Client: The target is the quinol monooxygenase YgiN from Pseudomonadota: MYAVVVTFQIVPGKMGAFLPLMRENAATSQRQEDGCHRFDICTDPAHPNEVFLYELYSNRAAFDLHLTSDHFKEFDTQTTQMIAAKSVRTFQDVTT

The starting antibody Fv is: VH: QITLKESGPTLVKPTQTLTLTCTFSGFSIATDPGVSSWIRQPPGKALEWLASILSEDLKYYNPSLKSRLTVTKDTSKNQVVLTMTNMDPVDTATYYCARSLQNIFDYWGQGTLVTVSS VL: DIQMTQSPSSLSTSVGDRVTITCRASQDILYYLAWYQQKPGKAPKLLIYDATKLQSGVASRFSGSGSGTDFTFTISSLQPEDVATYFCQQAITDEPTFGQGTKLEIK

The two are predicted to dock like this:
């Protein structure tokens, strides 16, 4: 299993537009990608502009397919100006 | 037209504290989606990121310089201020302010050369 | 931290030549890589982001490729105004790091 952990800092006032787009991307990824096993979206009222993702894929190649998908490309285009900062970590060994 | 301009001293003595101000024009840093950053370049050397600020509750510092750096944001003046303590001749560099989205720097100031010498 | 290593450190070539500069990251940075041009005495200018995407207003002779740890920047046909130092930068984290630069000159 291959894990991808993302932390976004969302532009103040843009969270209401961002979250529906992220939910659609997460739902479509899990529905259409055989290699996407989990796509959690975490928010916390204590950090109102932060979004945390936990994504789980079969392997790195499955994540690369996600990045080339039409639903990811549309999400990326629609959200580019809503994201102030983005930090990504990946894990090649996942114990479930 | 978005512009960034660095201001502050160009000559600093060893051990002194450097204070640099970045003034933004053409947009408001209170509402801009971008992160404000300070980056320096010693003569003939690579760029070195120093600090970034989105808000007073969200700041990042270069770990190797963290004890010497403070970054603050004054949205009423449309300014970001860098303070760097205990200056040394090796800190002689051009200091840039820059703006990023998703860690990509799309706007840069012209830079200000700061020389540290006796 | 993530170290960015560029090759070559300098090169001298002719107008009209194809120029290739490489950048290697010390760990996997996916596609989060940017390329900057810096002319003498000037601030850096963003050319390429997300490894392959051309910044608005940048000439189409500039391109980028690669993912993971190995990246390439290409000028398809060198022009006199392209004399500069070129830097790569990883953008995968909030603590950006830069390559040491490649100084490009015309013979």
């Amino acid at each position: 299993m291959y894990a991808v952990v993302v932390t976004f800092q969302i532009v103040p006032g843009k969270m209401g537009a961002f979250l529906p787009l992220m939910r659609e991307n997460a739902a479509t990824s899990q529905r259409q990608e055989d290699g996407c096993h989990r796509f959690d979206i975490c928010t916390d009222p204590a950090h109102p502009n932060e979004v945390f993702l936990y994504e789980l894929y079969s392997n790195r190649a499955a994540f690369d397919l996600h990045l080339t998908s039409d639903h990811f490309k549309e999400f990326d285009t629609q959200t580019t100006q809503m994201i102030a900062a983005k930090s990504v970590r990946t894990f090649q060994d996942v114990t479930t | 037209q978005i512009t960034l301009k660095e201001s502050g001293p160009t000559l600093v003595k060893p051990t002194q504290t450097l204070t640099l101000t970045c003034t933004f024009s053409g947009f408001s840093i209170a509402t801009d989606p971008g992160v404000s950053s300070w980056i320096r370049q010693p003569p003939g050397k690579a760029l070195e990121w120093l600090a970034s600020i989105l808000s007073e509750d969200l700041k990042y510092y270069n770990p190797s310089l963290k004890s010497r750096l403070t970054v603050t944001k004054d949205t009423s003046k449309n300014q970001v201020v860098l303070t760097m303590t205990n200056m040394d001749p090796v800190d002689t560099a051009t200091y840039y302010c820059a703006r990023s989205l998703q860690n990509i720097f799309d706007y840069w100031g012209q830079g200000t050369l700061v020389t540290v010498s006796s | 931290d993530i170290q960015m290593t560029q090759s070559p450190s300098s090169l001298s070539t002719s107008v009209g030549d194809r120029v290739t500069i490489t950048c290697r990251a010390s760990q996997d940075i996916l596609y989060y890589l940017a390329w900057y041009q810096q002319k003498p005495g000037k601030a850096p200018k963003l050319l390429i982001y997300d490894a392959t995407k051309l910044q608005s207003g940048v000439a189409s002779r500039f391109s980028g490729s690669g993912s993971g740890t190995d990246f390439t920047f290409t000028i398809s046909s060198l022009q006199p105004e392209d004399v500069a130092t070129y830097f790569c930068q990883q953008a995968i984290t909030d603590e950006p790091t830069f390559g040491q630069g490649t100084k490009l000159e015309i013979k």

Where does it sit?

Consultant: It lies across the target's strand from Ala84 to Thr90, plus nearby helices and loops. Numbering is sequential along each chain, and binder residues are marked VH or VL. VH Gln102, VH Asn103 and VL Ile92 hydrogen-bond to that strand's backbone, while VL Tyr32 rests on target Lys86 and Val88. On the flanks, VH meets target Gln9 and Val11, and VL meets target Arg60, Phe63 and Leu67. All structures and outcomes here are computed, not measured.

Client: What does VL D28Y do?

Consultant: It ranks far worse than the start. In CDR-L1, VL Asp28 forms a salt bridge with target Arg60, whereas tyrosine only lies against the arginine. Losing the charge pair may be costly in this background.

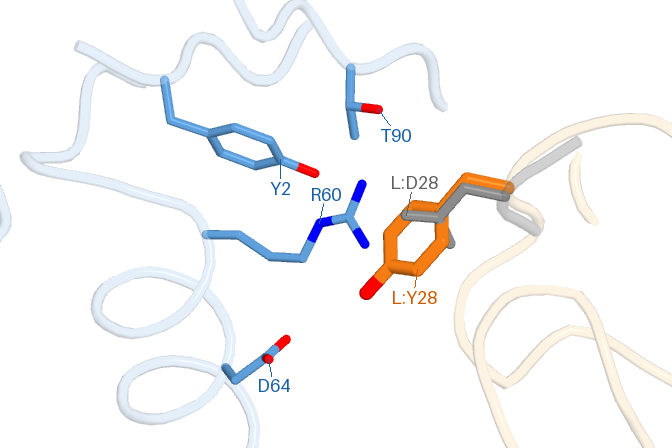
VL D28Y near target Arg60 and Thr90, with the old side chain gray, the new one orange and target residues blue. Dashes in these pictures mark polar contacts in a single prediction; the discussion ignores those that don't recur across predictions.

Client: And VH E56D with VL L30I?

Consultant: That variant ranks better and becomes the best design so far. In CDR-H2, VH Glu56 has no steady partner, but the shorter aspartate touches target Pro12 and hydrogen-bonds to Asn49. VL Ile30 keeps leucine's contacts with target Phe63 and Thr90, and VH Leu54 shifts from target Ala84 to Gln9. The new hydrogen bond may help, though neither substitution is isolated.

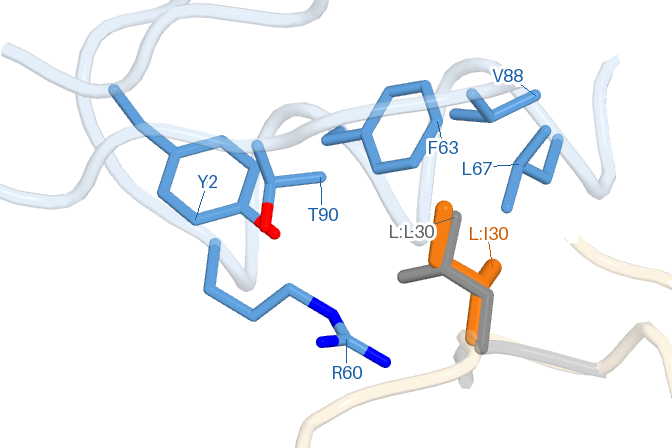
VL L30I beside target Phe63 and Thr90.

Client: Building on that, what about VL Y31N?

Consultant: Predicted affinity is about the same, so tyrosine stays. The smaller asparagine gives up target Leu67, and VL Ile30 loses target Thr90, suggesting that neither contact is essential.

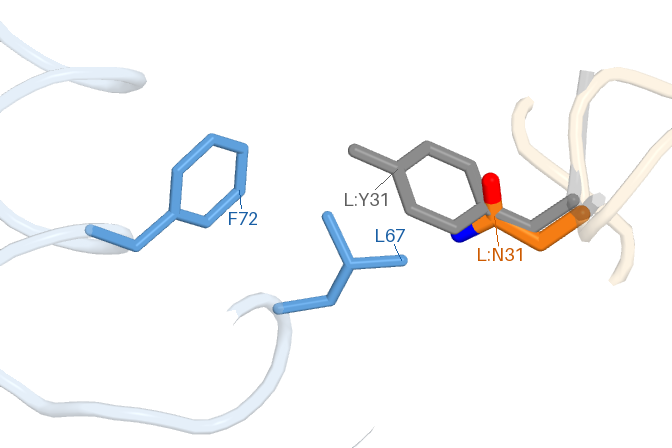
VL Y31N near target Leu67 and Phe72.

Client: How do VH Q102L and N103Y fare in CDR-H3?

Consultant: They are predicted to weaken binding greatly. VH Gln102 hydrogen-bonds to target Lys86 and the backbone of Thr80 and Ala84, while VH Asn103 bonds to the backbone of target Lys86. The replacements make none of these bonds: leucine rests on target Ile83 and Ala85, and tyrosine only grazes the strand. Nonpolar contact seems a poor exchange for that network.

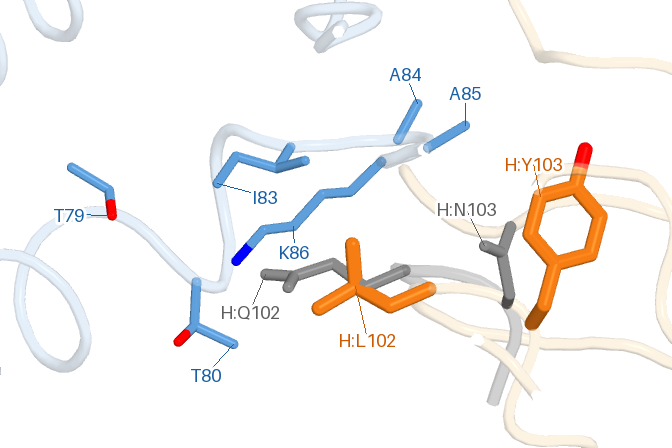
VH Q102L and N103Y near target Thr80, Ile83, Ala84 and Lys86.

Client: What about VL I30D with K53R?

Consultant: The pair is far inferior by the score. Beforehand, VL Ile30 sits against target Phe63 and Thr90, and VL Lys53 in CDR-L2 forms a salt bridge with target Asp76. The variant cannot be placed reliably, so its contacts are unknown. A charge beside the aromatic ring is a plausible cause, but only an inference.

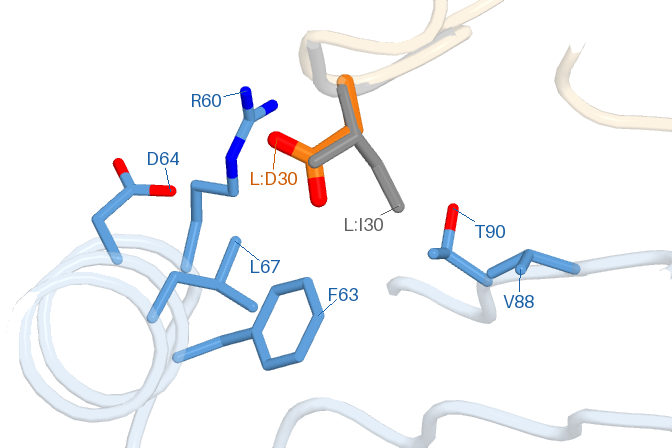
VL I30D with target Phe63, Val88 and Thr90.

Client: What if VL D28Y goes into the best design so far?

Consultant: Here it ranks about level and is not kept. The salt bridge again disappears, but tyrosine now lies against target Thr90 as well as Arg60. That extra packing may compensate, so a substitution's cost can depend on its background.

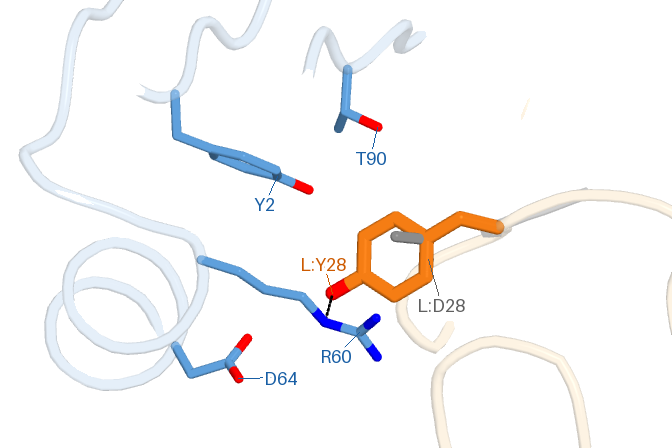
VL D28Y with target Tyr2, Arg60, Asp64 and Thr90.

Client: And VL I30L with I92V?

Consultant: The ranking hardly moves, and both isoleucines stay. VL Leu30 covers the same target Phe63 and Thr90. In CDR-L3, VL Val92 retains the packing and hydrogen bond with target Val88. That bond joins two backbones, which probably explains why a smaller side chain is tolerated.

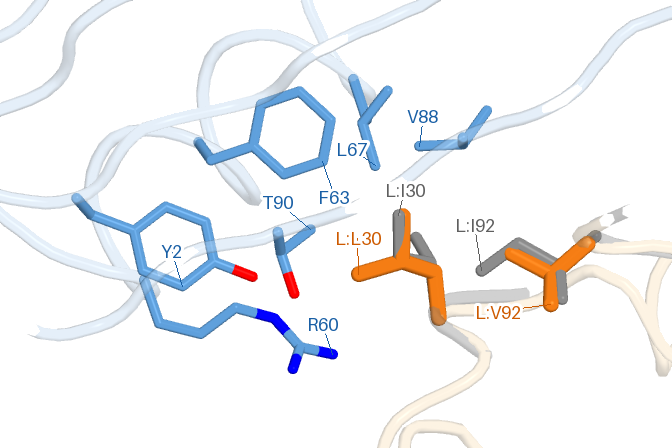
VL I30L and I92V near target Phe63, Val88 and Thr90.

Client: What happens with VH L54I and L58V?

Consultant: They are computed to be roughly neutral and are not carried forward. Both CDR-H2 positions still lean on target Gln9 with their new branched side chains. VH Asp56 loses target Pro12 and Asn49, which cautions against crediting those contacts too heavily.

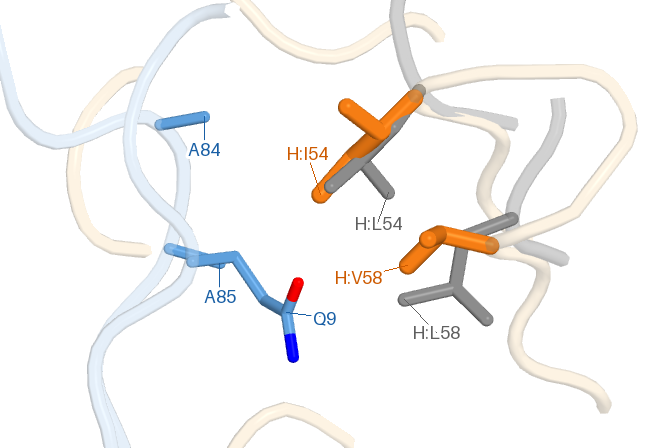
VH L54I and L58V near target Gln9 and Ala84.

Client: How about VH L101S with VL D28S?

Consultant: Predicted affinity is much lower. In CDR-H3, VH Leu101 only brushes target Gln81, Ile83 and Ala84, and serine brushes just the last two. VL Ser28 scarcely reaches target Arg60, leaving neither a salt bridge nor packing in its place. Either substitution could be responsible.

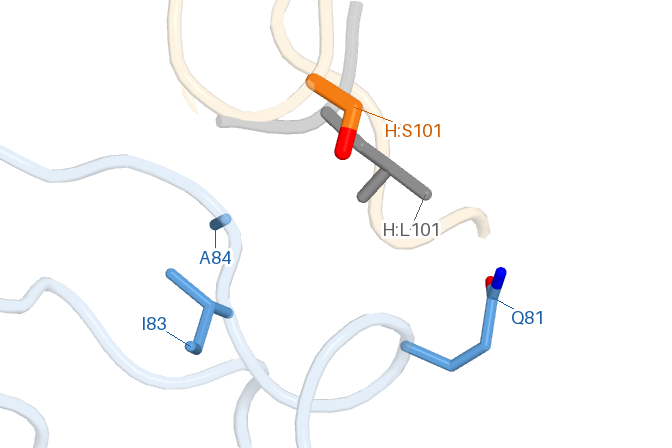
VH L101S near target Gln81, Ile83 and Ala84.

Client: And VL Y31H?

Consultant: It ranks about the same, so tyrosine remains. Histidine's ring preserves the contact with target Leu67. Together with the asparagine variant, this suggests a permissive position.

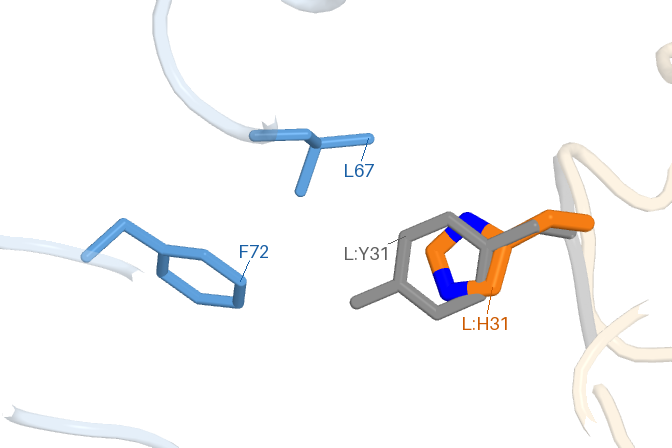
VL Y31H beside target Leu67 and Phe72.

Client: What does VH V35L do in CDR-H1?

Consultant: Predicted binding is essentially unchanged, and valine stays. Both side chains touch target Ala84. With the larger leucine, VH Leu54 moves from target Gln9 to Ala84 and VL Ile30 loses target Thr90, a rearrangement without evident benefit.

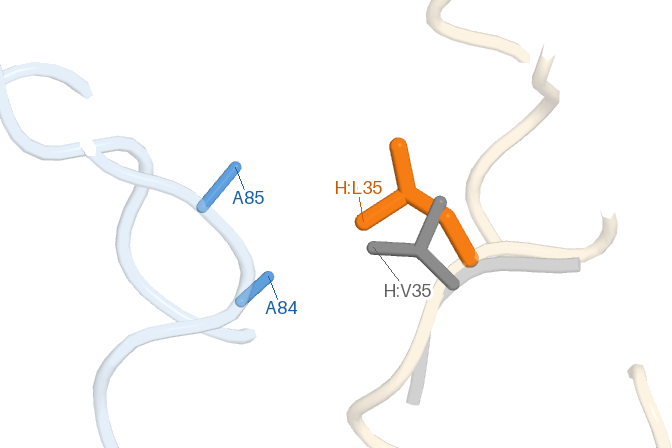
VH V35L near target Ala84 and Ala85.

Client: And VL I30M?

Consultant: It is computed to be unfavorable. Methionine keeps target Phe63 but loses Thr90, while VL Tyr32 gains a hydrogen bond to target Lys86. Other variants lose that threonine contact without penalty, so the contacts do not explain the drop. Perhaps a branched side chain fits better than a long, flexible one.

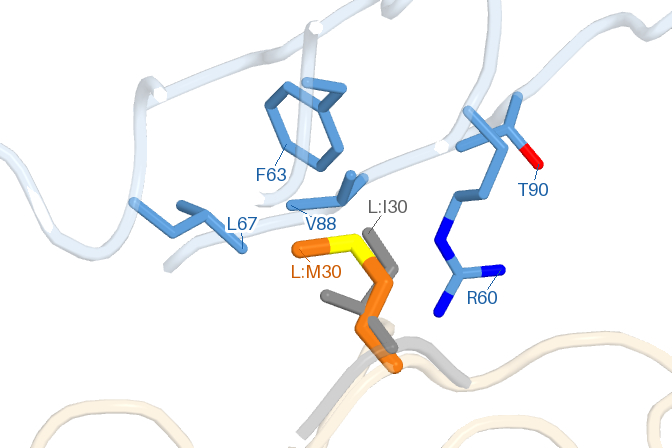
VL I30M beside target Phe63 and Thr90.

Client: What about VH Q102L with VL I92V?

Consultant: This variant ranks worse. VH Leu102 lies against target Ile83 and Lys86 but lacks glutamine's hydrogen bonds, while VL Val92 holds target Val88 as before. Since valine is tolerated in the earlier pairing, losing glutamine is the likelier cause.

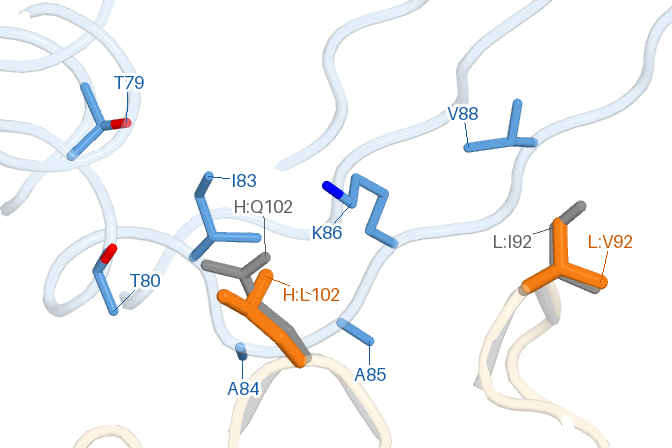
VH Q102L and VL I92V near target Thr80, Ile83, Lys86 and Val88.

Client: How does VH S55R fare?

Consultant: It is predicted to strengthen binding and joins the best design so far. In CDR-H2, VH Ser55 hardly reaches target Pro12. The longer arginine lies against that proline and hydrogen-bonds to its backbone, whose carbonyl suits a donor. That probably accounts for the gain, although VH Leu101 also settles onto target Gln81 and VL Ile30 leaves target Thr90.

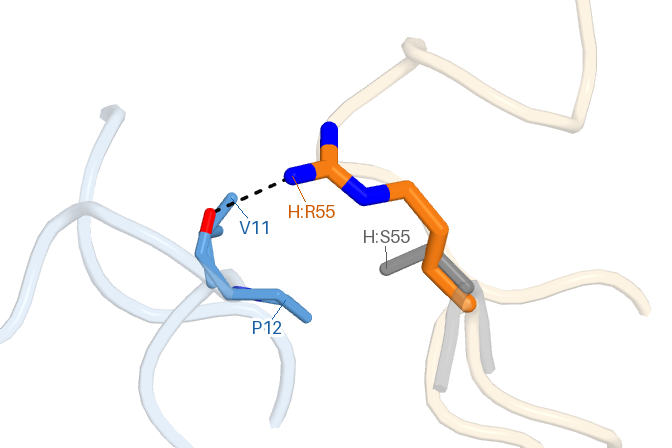
VH S55R beside target Val11 and Pro12.

Client: And VH N103Q with VL D94T?

Consultant: The pair is superior by the score, and both are carried forward. VH Gln103 keeps the hydrogen bond to the backbone of target Lys86. In CDR-L3, VL Thr94 skims target Ala85, Lys86 and Ser87, just as aspartate does. One substitution lengthens an amide side chain and the other removes a charge, but the contacts do not reveal why the pair helps.

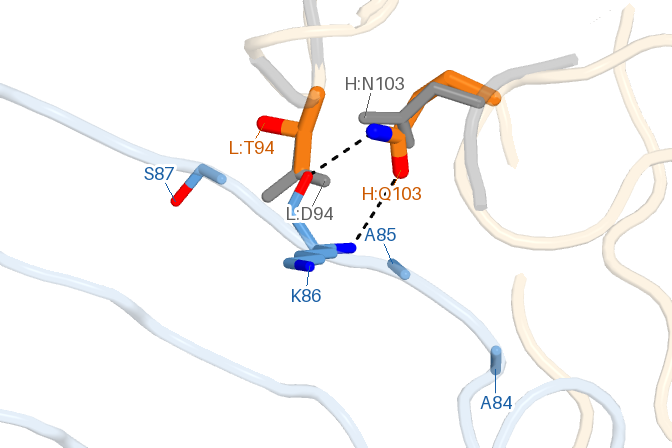
VH N103Q and VL D94T near target Ala85, Lys86 and Ser87.

Client: What about VH L101H with Q103N?

Consultant: Predicted affinity is lower than for the best design so far. VH His101 keeps leucine's contact with target Gln81 and adds hydrogen bonds to the backbone of Thr80 and Ile83, while VH Asn103 still bonds to target Lys86. VH Gln102 also gains hydrogen bonds, though VL Tyr32 loses its bond to target Lys86. Burying a polar ring or shortening the amide side chain might outweigh the additions. More hydrogen bonds do not guarantee a better rank.

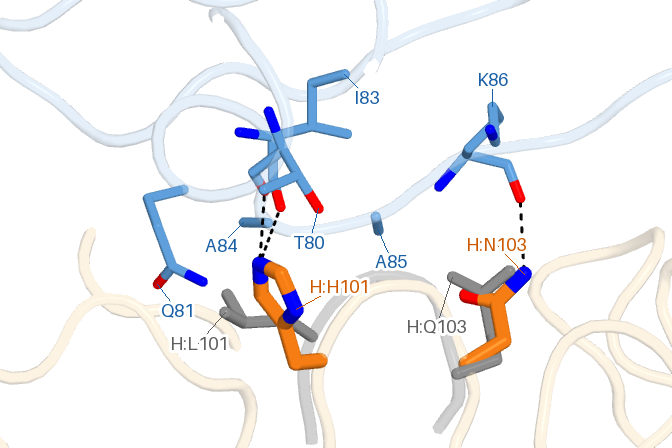
VH L101H and Q103N near target Thr80, Gln81, Ile83 and Lys86.

Client: Which design is best overall?

Consultant: The one carrying VH S55R, E56D and N103Q with VL L30I and D94T, which ranks far better than the start and has a confidently predicted interface: VH: QITLKESGPTLVKPTQTLTLTCTFSGFSIATDPGVSSWIRQPPGKALEWLASILRDDLKYYNPSLKSRLTVTKDTSKNQVVLTMTNMDPVDTATYYCARSLQQIFDYWGQGTLVTVSS VL: DIQMTQSPSSLSTSVGDRVTITCRASQDIIYYLAWYQQKPGKAPKLLIYDATKLQSGVASRFSGSGSGTDFTFTISSLQPEDVATYFCQQAITTEPTFGQGTKLEIK

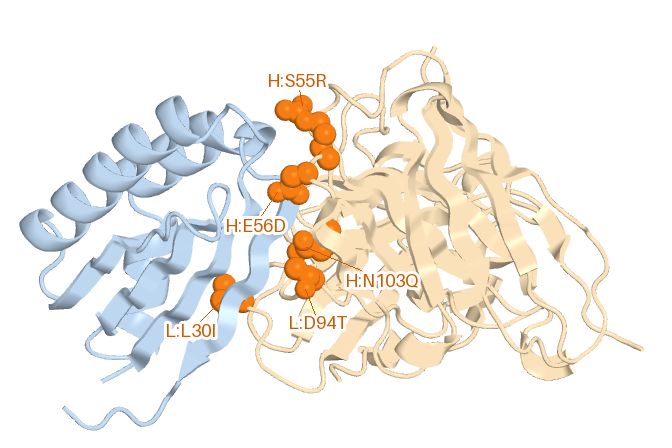
The whole final complex, with the target pale blue, the binder pale orange and side chains that differ from the start as orange spheres.

Client: So what does this target want from a binder?

Consultant: The predictions favor hydrogen bonds to the target backbone between Thr80 and Val88, supplied by glutamines at VH 102 and 103 and by the backbone of isoleucine or valine at VL 92. VL Tyr32 packs alongside, and the top design has leucine at VH 101 and threonine at VL 94.

On one flank, they favor a long donor, VH Arg55, reaching target Pro12, with VH Asp56 beside it. On the other, they favor isoleucine or leucine at VL 30 against target Phe63, with aspartate at VL 28 the safest partner for target Arg60. VL 31 and VH 35, 54 and 58 tolerate the substitutions described.

They argue against methionine at VL 30 and, on evidence from paired substitutions only, against aspartate there, serine at VL 28, serine or histidine at VH 101, and trading the CDR-H3 amides for leucine or tyrosine.